This talk is about a PH domain-containing protein from Pantoea, and the sequence shown may be only one domain of it.

Target sequence: MSVSQASAGGKSVAEWVESLEKQAANRSDANWHRGLKNSTKIALEKINGAFDAKWISAEESLNLKQRVYSVQDKLIELALW

Starting binder, a 67-residue minibinder: SNLSVEERDVILDVAKDYFDGQIEIVERYADPNDPDAVELLDALHAGDEEELPKVRELARKVIAANQ

Backbone model:
């Protein structure tokens, strides 16, 4: 079995997205918006990197990206109201 | 909205990234003859903040149609 080491000692791409979703659900301080902006950018970069490295399929990449976009949508909703 | 100028600027940066992401998804995966996808892409390329409610509504329709 070939083991990808992108997540060695750290989070897998899916765990990064899950952590992002939890961060979005737990608005806790004045830096929440900035933290989420940065975390969504990082998550997208990691998804692209994992896809380019062939660790995830195009379908997995799309699903993970749509979850990140849903977090972005929630942030945008705050600005609209 | 009670958002500060700085908070609003952060969210507008997020909206730009969101628009870019939706363009990639629609261009790569949506049926080019789906009129909802065509309308969504036009709104995304316009890129105006005032298009955000329309973009969000159309994106949900396009995703549902292509699942």
């Amino acid at each position: 079995m070939s083991v990808s080491q992108a997540s060695a000692g750290g989070k897998s791409v899916a765990e990064w997205v899950e952590s992002l979703e939890k961060q979005a659900a737990n608005r806790s301080d004045a830096n929440w918006h900035r933290g989420l902006k940065n975390s969504t950018k990082i998550a997208l970069e990691k998804i692209n990197g994992a896809f380019d490295a062939k660790w995830i399929s195009a379908e997995e990449s799309l699903n993970l990206k749509q979850r990140v976009y849903s977090v972005q949508d929630k942030l945008i909703e705050l600005a609209l109201w | 909205s009670n958002l500060s100028v700085e908070e609003r600027d952060v969210i507008l940066d997020v909206a730009k990234d969101y628009f870019d992401g939706q363009i990639e998804i629609v261009e790569r995966y949506a049926d080019p003859n789906d009129p909802d996808a065509v309308e969504l892409l036009d709104a995304l390329h316009a890129g105006d903040e005032e298009e955000l409610p329309k973009v969000r509504e159309l994106a949900r329709k396009v995703i549902a149609a292509n699942q």

Everything that follows is computed, not measured: models generated the interfaces, and the effects on binding were predicted by scoring them.

## Candidate 1: valine 14 to isoleucine

We began in the binder's first helix, with the edit valine 14 to isoleucine. In the parent sequence, here the starting binder, Val14 lay against three target residues: Lys37, Gln72 and Leu75. The edit kept the side chain greasy and branched, and added one carbon.

The candidate was predicted to bind more tightly than the parent sequence, by a plain margin, so Ile14 was carried forward. In the new model Ile14 still rested on the target's Lys37 and Gln72, but its contact with Leu75 was gone. The contact list therefore doesn't account for the gain. A little more greasy surface may have helped, but that is only an inference.

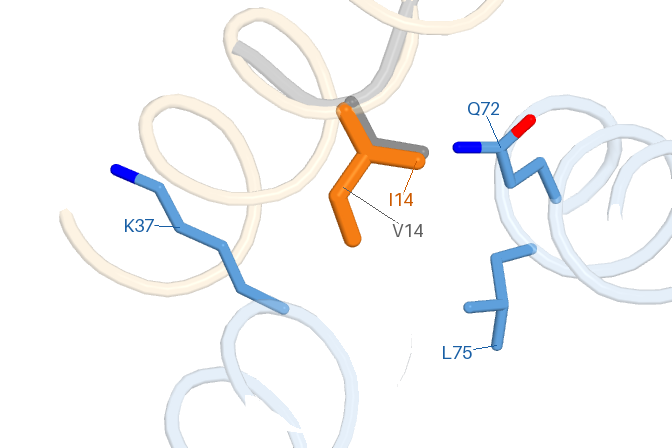
Valine 14 to isoleucine, with the old side chain in gray, the new one in orange and the target's Lys37, Gln72 and Leu75 in blue. Each close-up shows one of several predicted models, with close polar atoms joined by dashes; some don't hold up in repeat predictions, and the text doesn't count them.

## Candidate 2: tyrosine 29 to alanine

Further along the same helix, the edit was tyrosine 29 to alanine. Tyr29 had set its large aromatic ring against the target's Leu62, and alanine removes nearly all of that side chain.

The edit was predicted to be harmless: the candidate scored about level with the parent sequence, which stayed as it was and kept Tyr29. Ala29 had only a faint contact with Leu62. Nearby, though, the binder's Glu24 now lay along the target's Lys65, Ile25 reached Gln66, and the side chain of Arg28 hydrogen-bonded to the backbone of Ala58. Those new contacts may have made up for the lost ring.

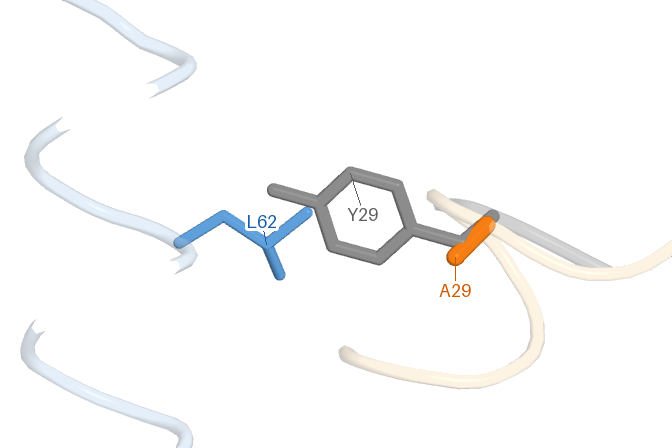
Tyrosine 29 to alanine beside the target's Leu62, with the old binder laid onto the new pose.

## Candidate 3: isoleucine 63 to lysine

The third edit moved to the binder's last helix: isoleucine 63 to lysine. Ile63 had rested against the target's Gln66. The swap put a long, positively charged side chain where a greasy one had been.

This candidate scored above the parent sequence, again by a plain margin, and Lys63 was carried forward with Ile14. Its modelled contact with Gln66 was slighter than the isoleucine's had been, so closer contact can't be the explanation. One possible reason is that a greasy side chain gained little from a polar neighbor such as glutamine, while a charged one sits comfortably near water.

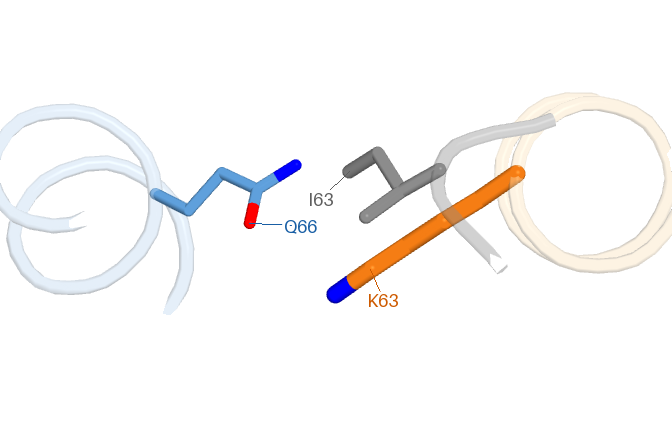
Isoleucine 63 to lysine, shown with the target's Gln66.

## Candidate 4: glutamine 22 to methionine

Back in the first helix, the edit was glutamine 22 to methionine. Gln22 had made only marginal contact with the target's Tyr69. Methionine is similar in length, but greasy rather than polar.

The edit was predicted to be damaging, and by a large margin, so the parent sequence kept Gln22. Yet Met22 lay more fully against Tyr69 than the glutamine had. On contacts alone one would have expected a gain, and nothing in the modelled interface explains the loss.

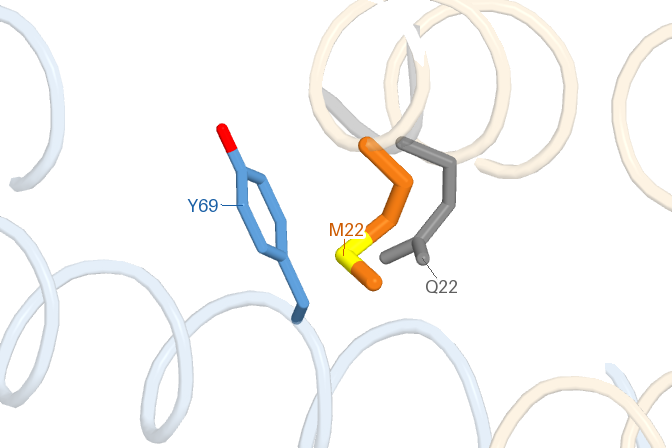
Glutamine 22 to methionine, shown with the target's Tyr69.

## Candidate 5: isoleucine 11 to threonine

Next came isoleucine 11 to threonine, also in the first helix. In the parent sequence Ile11 was nestled among four target residues: Trp32, Leu75, Ile76 and Ala79. Threonine is smaller and carries a hydroxyl group.

The candidate was expected to be a far weaker binder, and Ile11 stayed. Thr11 formed a hydrogen bond with the target's His33 and kept its contact with Ala79, but lost the other three. Elsewhere, the binder's Leu3 came away from Trp32 and Leu78, and Glu6 no longer lay against His33. The likely reason is that one hydrogen bond couldn't replace so much greasy contact.

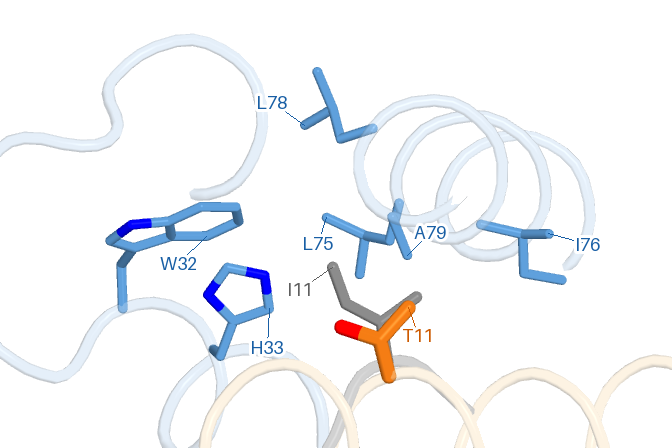
Isoleucine 11 to threonine among the target's Trp32, His33, Leu75, Ile76, Leu78 and Ala79.

## Candidate 6: glutamic acid 6 to glutamine

Near the start of the first helix, the edit was glutamic acid 6 to glutamine. Glu6 had lain against the target's His33 with a hydrogen bond to it, and had formed a salt bridge with Arg34. Glutamine has almost the same shape but no charge.

The candidate was predicted to bind more weakly, by a plain margin, and the parent sequence kept Glu6. Gln6 was left with only loose contact with His33 and Arg34, and the binder's Ile11 lost its touch on Leu75. Since size hardly changed, the missing negative charge opposite Arg34 is the likeliest reason.

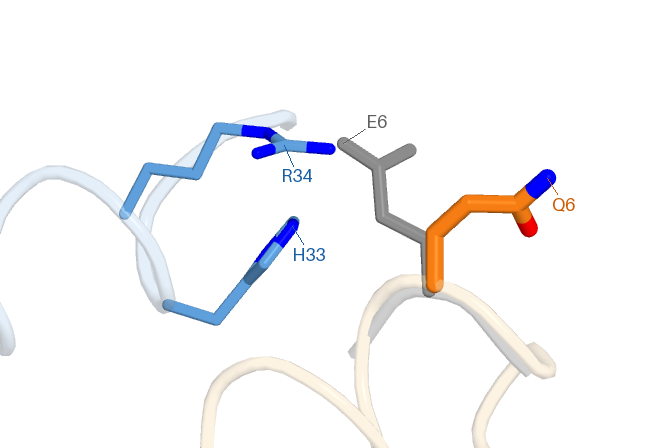
Glutamic acid 6 to glutamine, shown with the target's His33 and Arg34.

## Candidate 7: aspartic acid 13 to glutamic acid

The next edit was aspartic acid 13 to glutamic acid, in the middle of the first helix. Asp13 had rested against the target's Lys37 and paired with it in a salt bridge. Glutamic acid keeps the negative charge on a side chain one carbon longer.

This candidate was expected to be a stronger binder by a plain margin, and Glu13 joined Ile14 and Lys63 in the parent sequence. The listed contacts were unchanged: the same packing and the same salt bridge with Lys37. The longer reach may have suited the lysine better, but the contacts themselves don't show it.

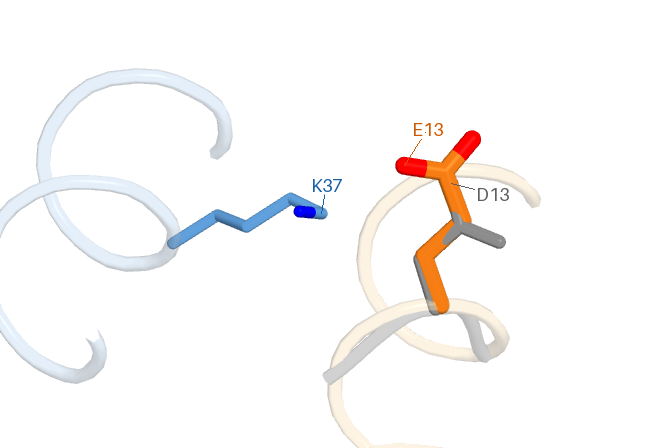
Aspartic acid 13 to glutamic acid, shown with the target's Lys37.

## Candidate 8: tyrosine 18 to serine

Tyrosine 18 to serine came next. Tyr18, on the first helix, had lain across four target residues: Tyr69, Gln72, Asp73 and Ile76. Serine is small and polar, with no ring.

The edit was predicted to be strongly damaging, and Tyr18 was kept. The model didn't place this candidate on the target reliably, so there are no new contacts to read. A reasonable inference is that serine was too small to replace the broad aromatic surface that had covered those four residues.

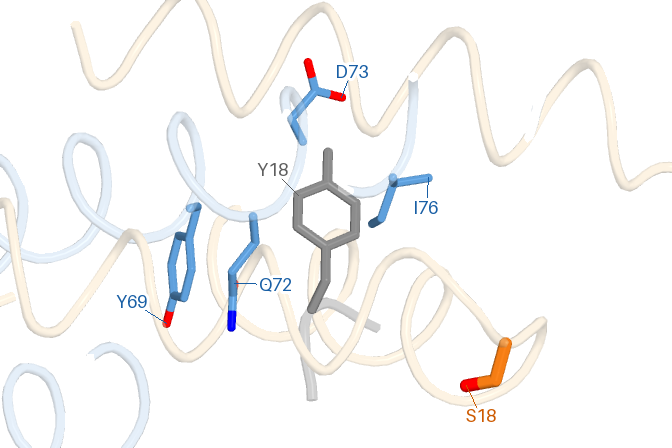
Tyrosine 18 to serine, with the variant laid onto the earlier design's pose near the target's Tyr69, Gln72, Asp73 and Ile76.

## Candidate 9: valine 10 to glutamic acid

The ninth edit was valine 10 to glutamic acid. Val10 faced the target's His33, Arg34 and Lys37 from the first helix. With two basic residues there, an acid might look attractive.

The candidate scored far below the parent sequence, and Val10 stayed. Glu10 did form a salt bridge with Lys37, but its contacts with His33 and Arg34 were gone. The binder's Glu6 also lost its hold on His33, and Leu3 moved from Trp32 to His33. The new salt bridge probably didn't repay those losses.

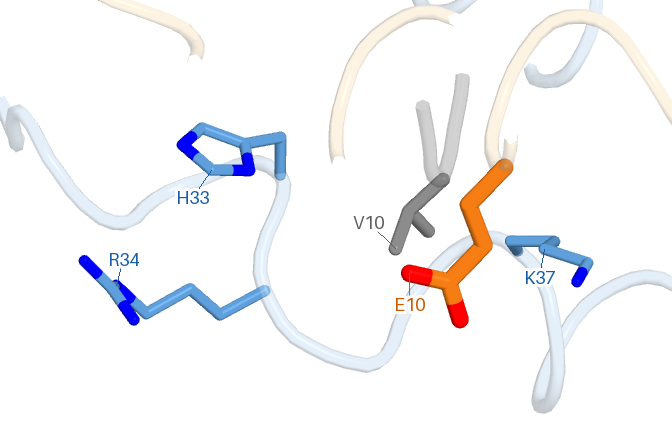
Valine 10 to glutamic acid, shown with the target's His33, Arg34 and Lys37.

## Candidate 10: glutamic acid 6 to lysine

Position 6 came up again, this time as glutamic acid 6 to lysine. Glu6 still held the target's His33 by contact and hydrogen bond, and Arg34 by a salt bridge. Lysine reverses the charge.

The edit was predicted to be damaging by a large margin, more so than the glutamine tried earlier, and Glu6 remained. Lys6 settled on no target residue consistently, and the binder's Arg56 lost its contact with Leu80. Like charges repel, so a lysine facing Arg34 is the probable cause. The two edits at this position agree that the negative charge matters.

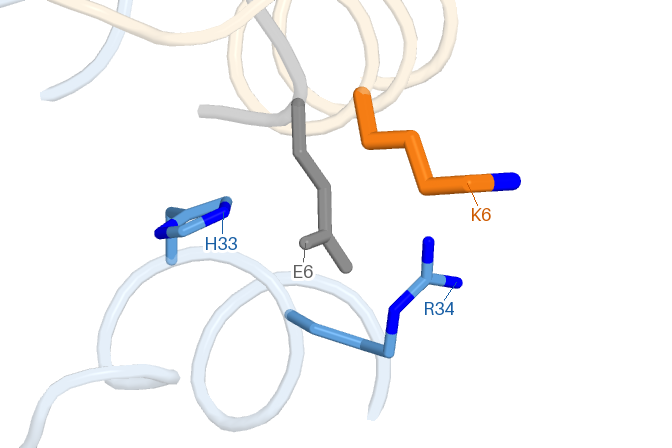
Glutamic acid 6 to lysine, shown with the target's His33 and Arg34.

## Candidate 11: glutamic acid 13 to tyrosine

The edit here was glutamic acid 13 to tyrosine, at the position changed in candidate 7. Glu13 lay along the target's Lys37 and formed a salt bridge with it. Tyrosine offers a bulky ring and no negative charge.

The candidate was expected to be a far weaker binder, and the parent sequence kept Glu13. Its modelled placement was too uncertain for contacts to be read. Losing the charge that paired with Lys37 is a likely part of the reason, though the added bulk may also have counted.

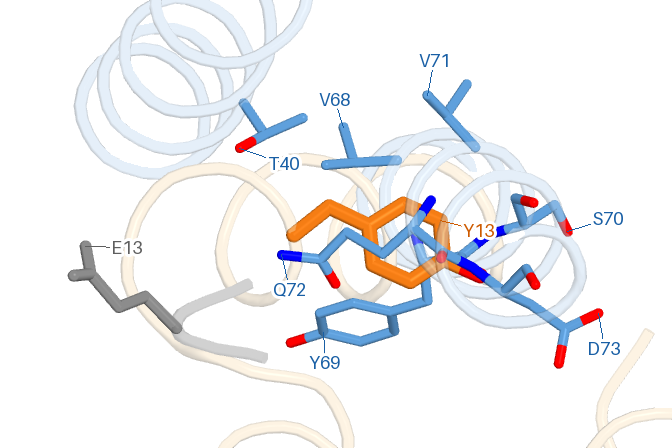
Glutamic acid 13 to tyrosine, with the variant laid onto the earlier design's pose near the target's Thr40, Val68, Tyr69, Ser70, Val71, Gln72 and Asp73.

## Candidate 12: glutamine 22 to methionine, again

Glutamine 22 to methionine returned, now in a parent sequence with Glu13 in place of Asp13. Gln22 still had only marginal contact with the target's Tyr69.

The candidate again scored far below the parent sequence, and Gln22 stayed. As before, Met22 made fuller contact with Tyr69. This time the binder's Glu6 also lost its hydrogen bond to His33, which may have contributed, but that loss was absent from the first attempt and so can't explain both.

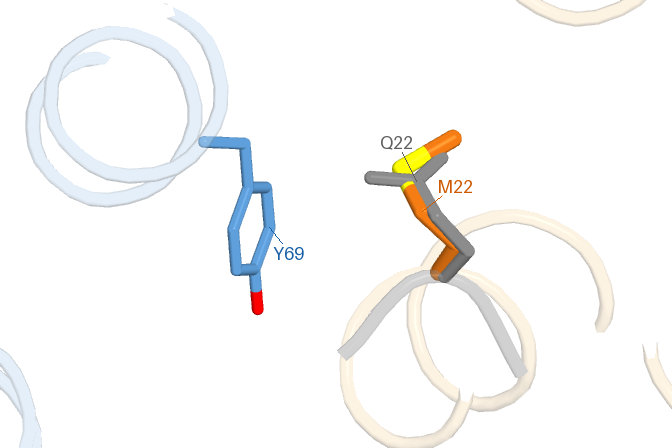
Glutamine 22 to methionine in the later parent sequence, shown with the target's Tyr69.

## Candidate 13: glycine 21 to leucine

One residue earlier, the edit was glycine 21 to leucine. Gly21, with no side chain, only grazed the target's Tyr69. Leucine brings a sizeable greasy group.

The edit was predicted to be damaging by a large margin, and Gly21 was kept. Leu21 gained plenty of contact, with the target's Leu44, Lys65, Val68 and Tyr69, and the binder's Tyr18 gained hydrogen bonds to Tyr69 and Asp73. Meanwhile Leu3 lost Trp32 and Val10 lost Arg34. Perhaps the added bulk disturbed the fit elsewhere.

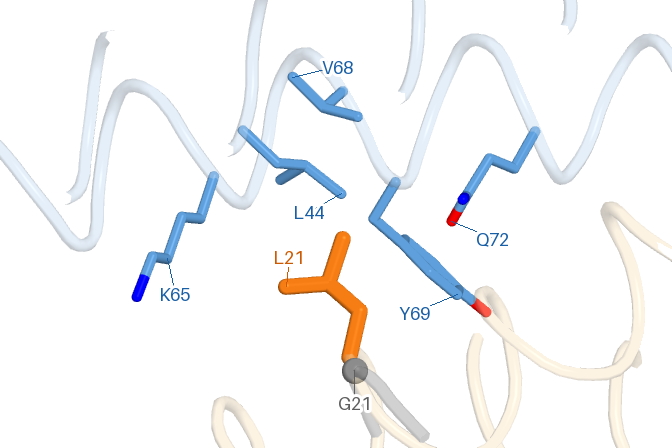
Glycine 21 to leucine, shown with the target's Leu44, Lys65, Val68, Tyr69 and Gln72.

## Candidate 14: arginine 56 to asparagine

In the last helix, the edit was arginine 56 to asparagine. Arg56 formed salt bridges with the target's Asp73 and Glu77, and lay against Glu77 and Leu80. Asparagine is shorter and uncharged.

The candidate was predicted to bind far more weakly, and Arg56 stayed. Asn56 kept just a hydrogen bond to Asp73. The binder's Leu52 lost Leu80, and Glu6 lost His33. The missing positive charge opposite two acids is the likely main reason.

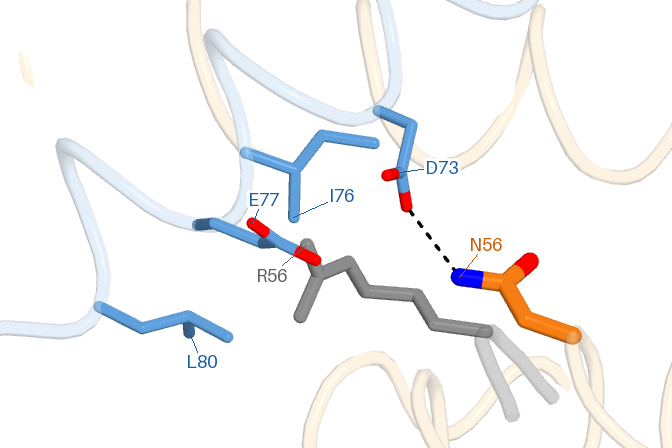
Arginine 56 to asparagine, shown with the target's Asp73, Ile76, Glu77 and Leu80.

## Candidate 15: valine 10 to leucine

Position 10 returned with valine 10 to leucine. Val10 touched the target's His33, Arg34 and Lys37, and this edit kept it greasy while making it larger.

The candidate scored far below the parent sequence, and Val10 stayed. Leu10 held His33 and Arg34 but not Lys37, which now paired with the binder's Asp17. Leu3 lost Trp32 and Leu78, and Glu6 lost its hydrogen bond to His33. With glutamic acid also failing here, the spot may simply have little room for anything larger than valine.

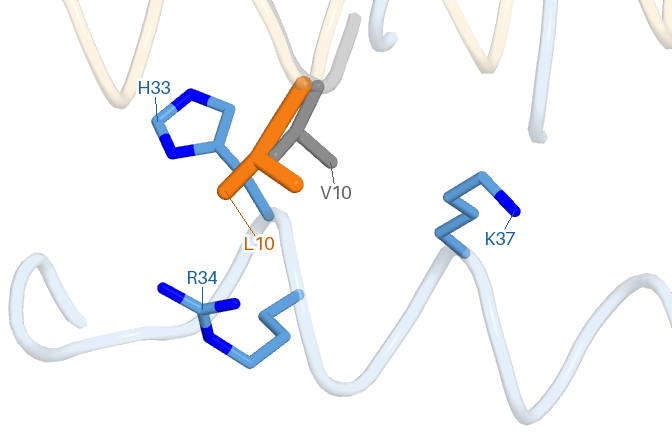
Valine 10 to leucine, shown with the target's His33, Arg34 and Lys37.

## Candidate 16: proline 53 to alanine

The edit proline 53 to alanine fell at the binder's last helix. Pro53 had rested against the target's Leu80, and alanine has less greasy surface.

The edit was predicted to be damaging by a large margin, and Pro53 was kept. Ala53 made no lasting contact with the target. Glu6 also lost His33, and Ile11 lost Ile76. The missing contact with Leu80 probably mattered, but seems small for so large a drop.

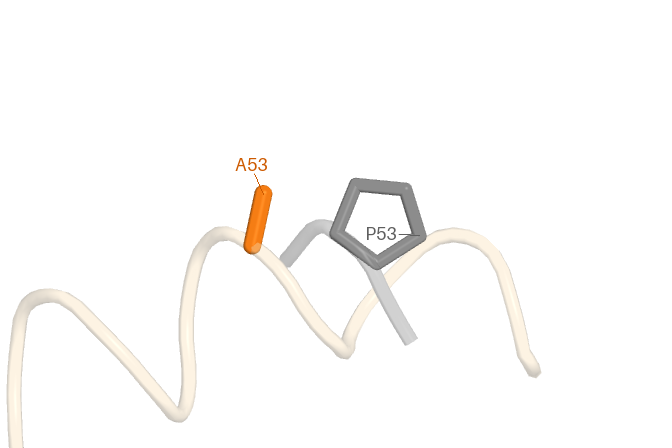
Proline 53 to alanine, with the old binder laid onto the new pose and no target residue close enough to be drawn.

## Candidate 17: arginine 56 to glutamic acid

Last came arginine 56 to glutamic acid. Arg56 still bridged to the target's Asp73 and Glu77 and touched Leu80; this edit reversed its charge.

The candidate was expected to be a far weaker binder, and Arg56 stayed. No reliable placement emerged, so no contacts can be read. Repulsion between Glu56 and the two target acids is the likely reason, in keeping with the asparagine result.

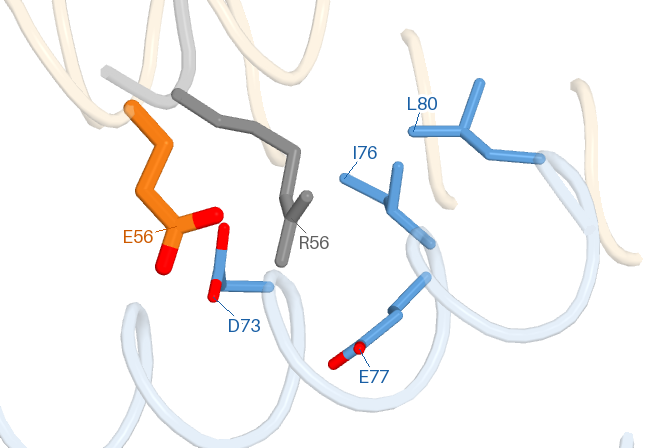
Arginine 56 to glutamic acid, with the variant laid onto the earlier design's pose near the target's Asp73, Ile76, Glu77 and Leu80.

## Where the parent sequence ended

The overall best was the parent sequence carrying Ile14, Lys63 and Glu13. It was predicted to bind far more tightly than the starting binder.

Final binder: SNLSVEERDVILEIAKDYFDGQIEIVERYADPNDPDAVELLDALHAGDEEELPKVRELARKVKAANQ

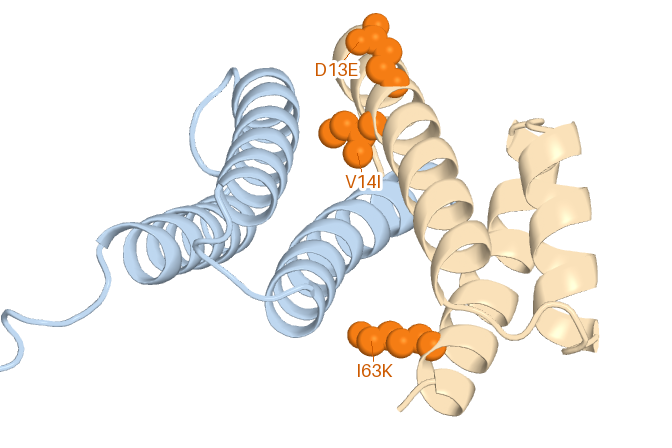
The whole final complex, with the target in pale blue, the binder in pale orange and the side chains that differ from the start as orange spheres.

## What this target wants from a binder

The predictions favor a greasy center flanked by matched charges. Ile11 should stay large and greasy to cover the target's Trp32, Leu75, Ile76 and Ala79, and Tyr18 should keep its broad ring over Tyr69, Gln72, Asp73 and Ile76. Position 10 favors compact valine; both larger replacements did badly, even the one that gained a salt bridge.

Charge should oppose charge. An acid is favored at position 6, facing Arg34, and at position 13, facing Lys37, where glutamic acid scored above aspartic acid. Arg56 answers Asp73 and Glu77, and neither a neutral nor an acidic replacement served.

Isoleucine at 14 and lysine at 63 are favored for reasons the contacts leave open. Pro53 is worth keeping, while position 29 tolerated alanine. The predictions also advise against greasy additions at 21 and 22: both gained contact with the target and still scored far lower, a reminder that more contact is not always better.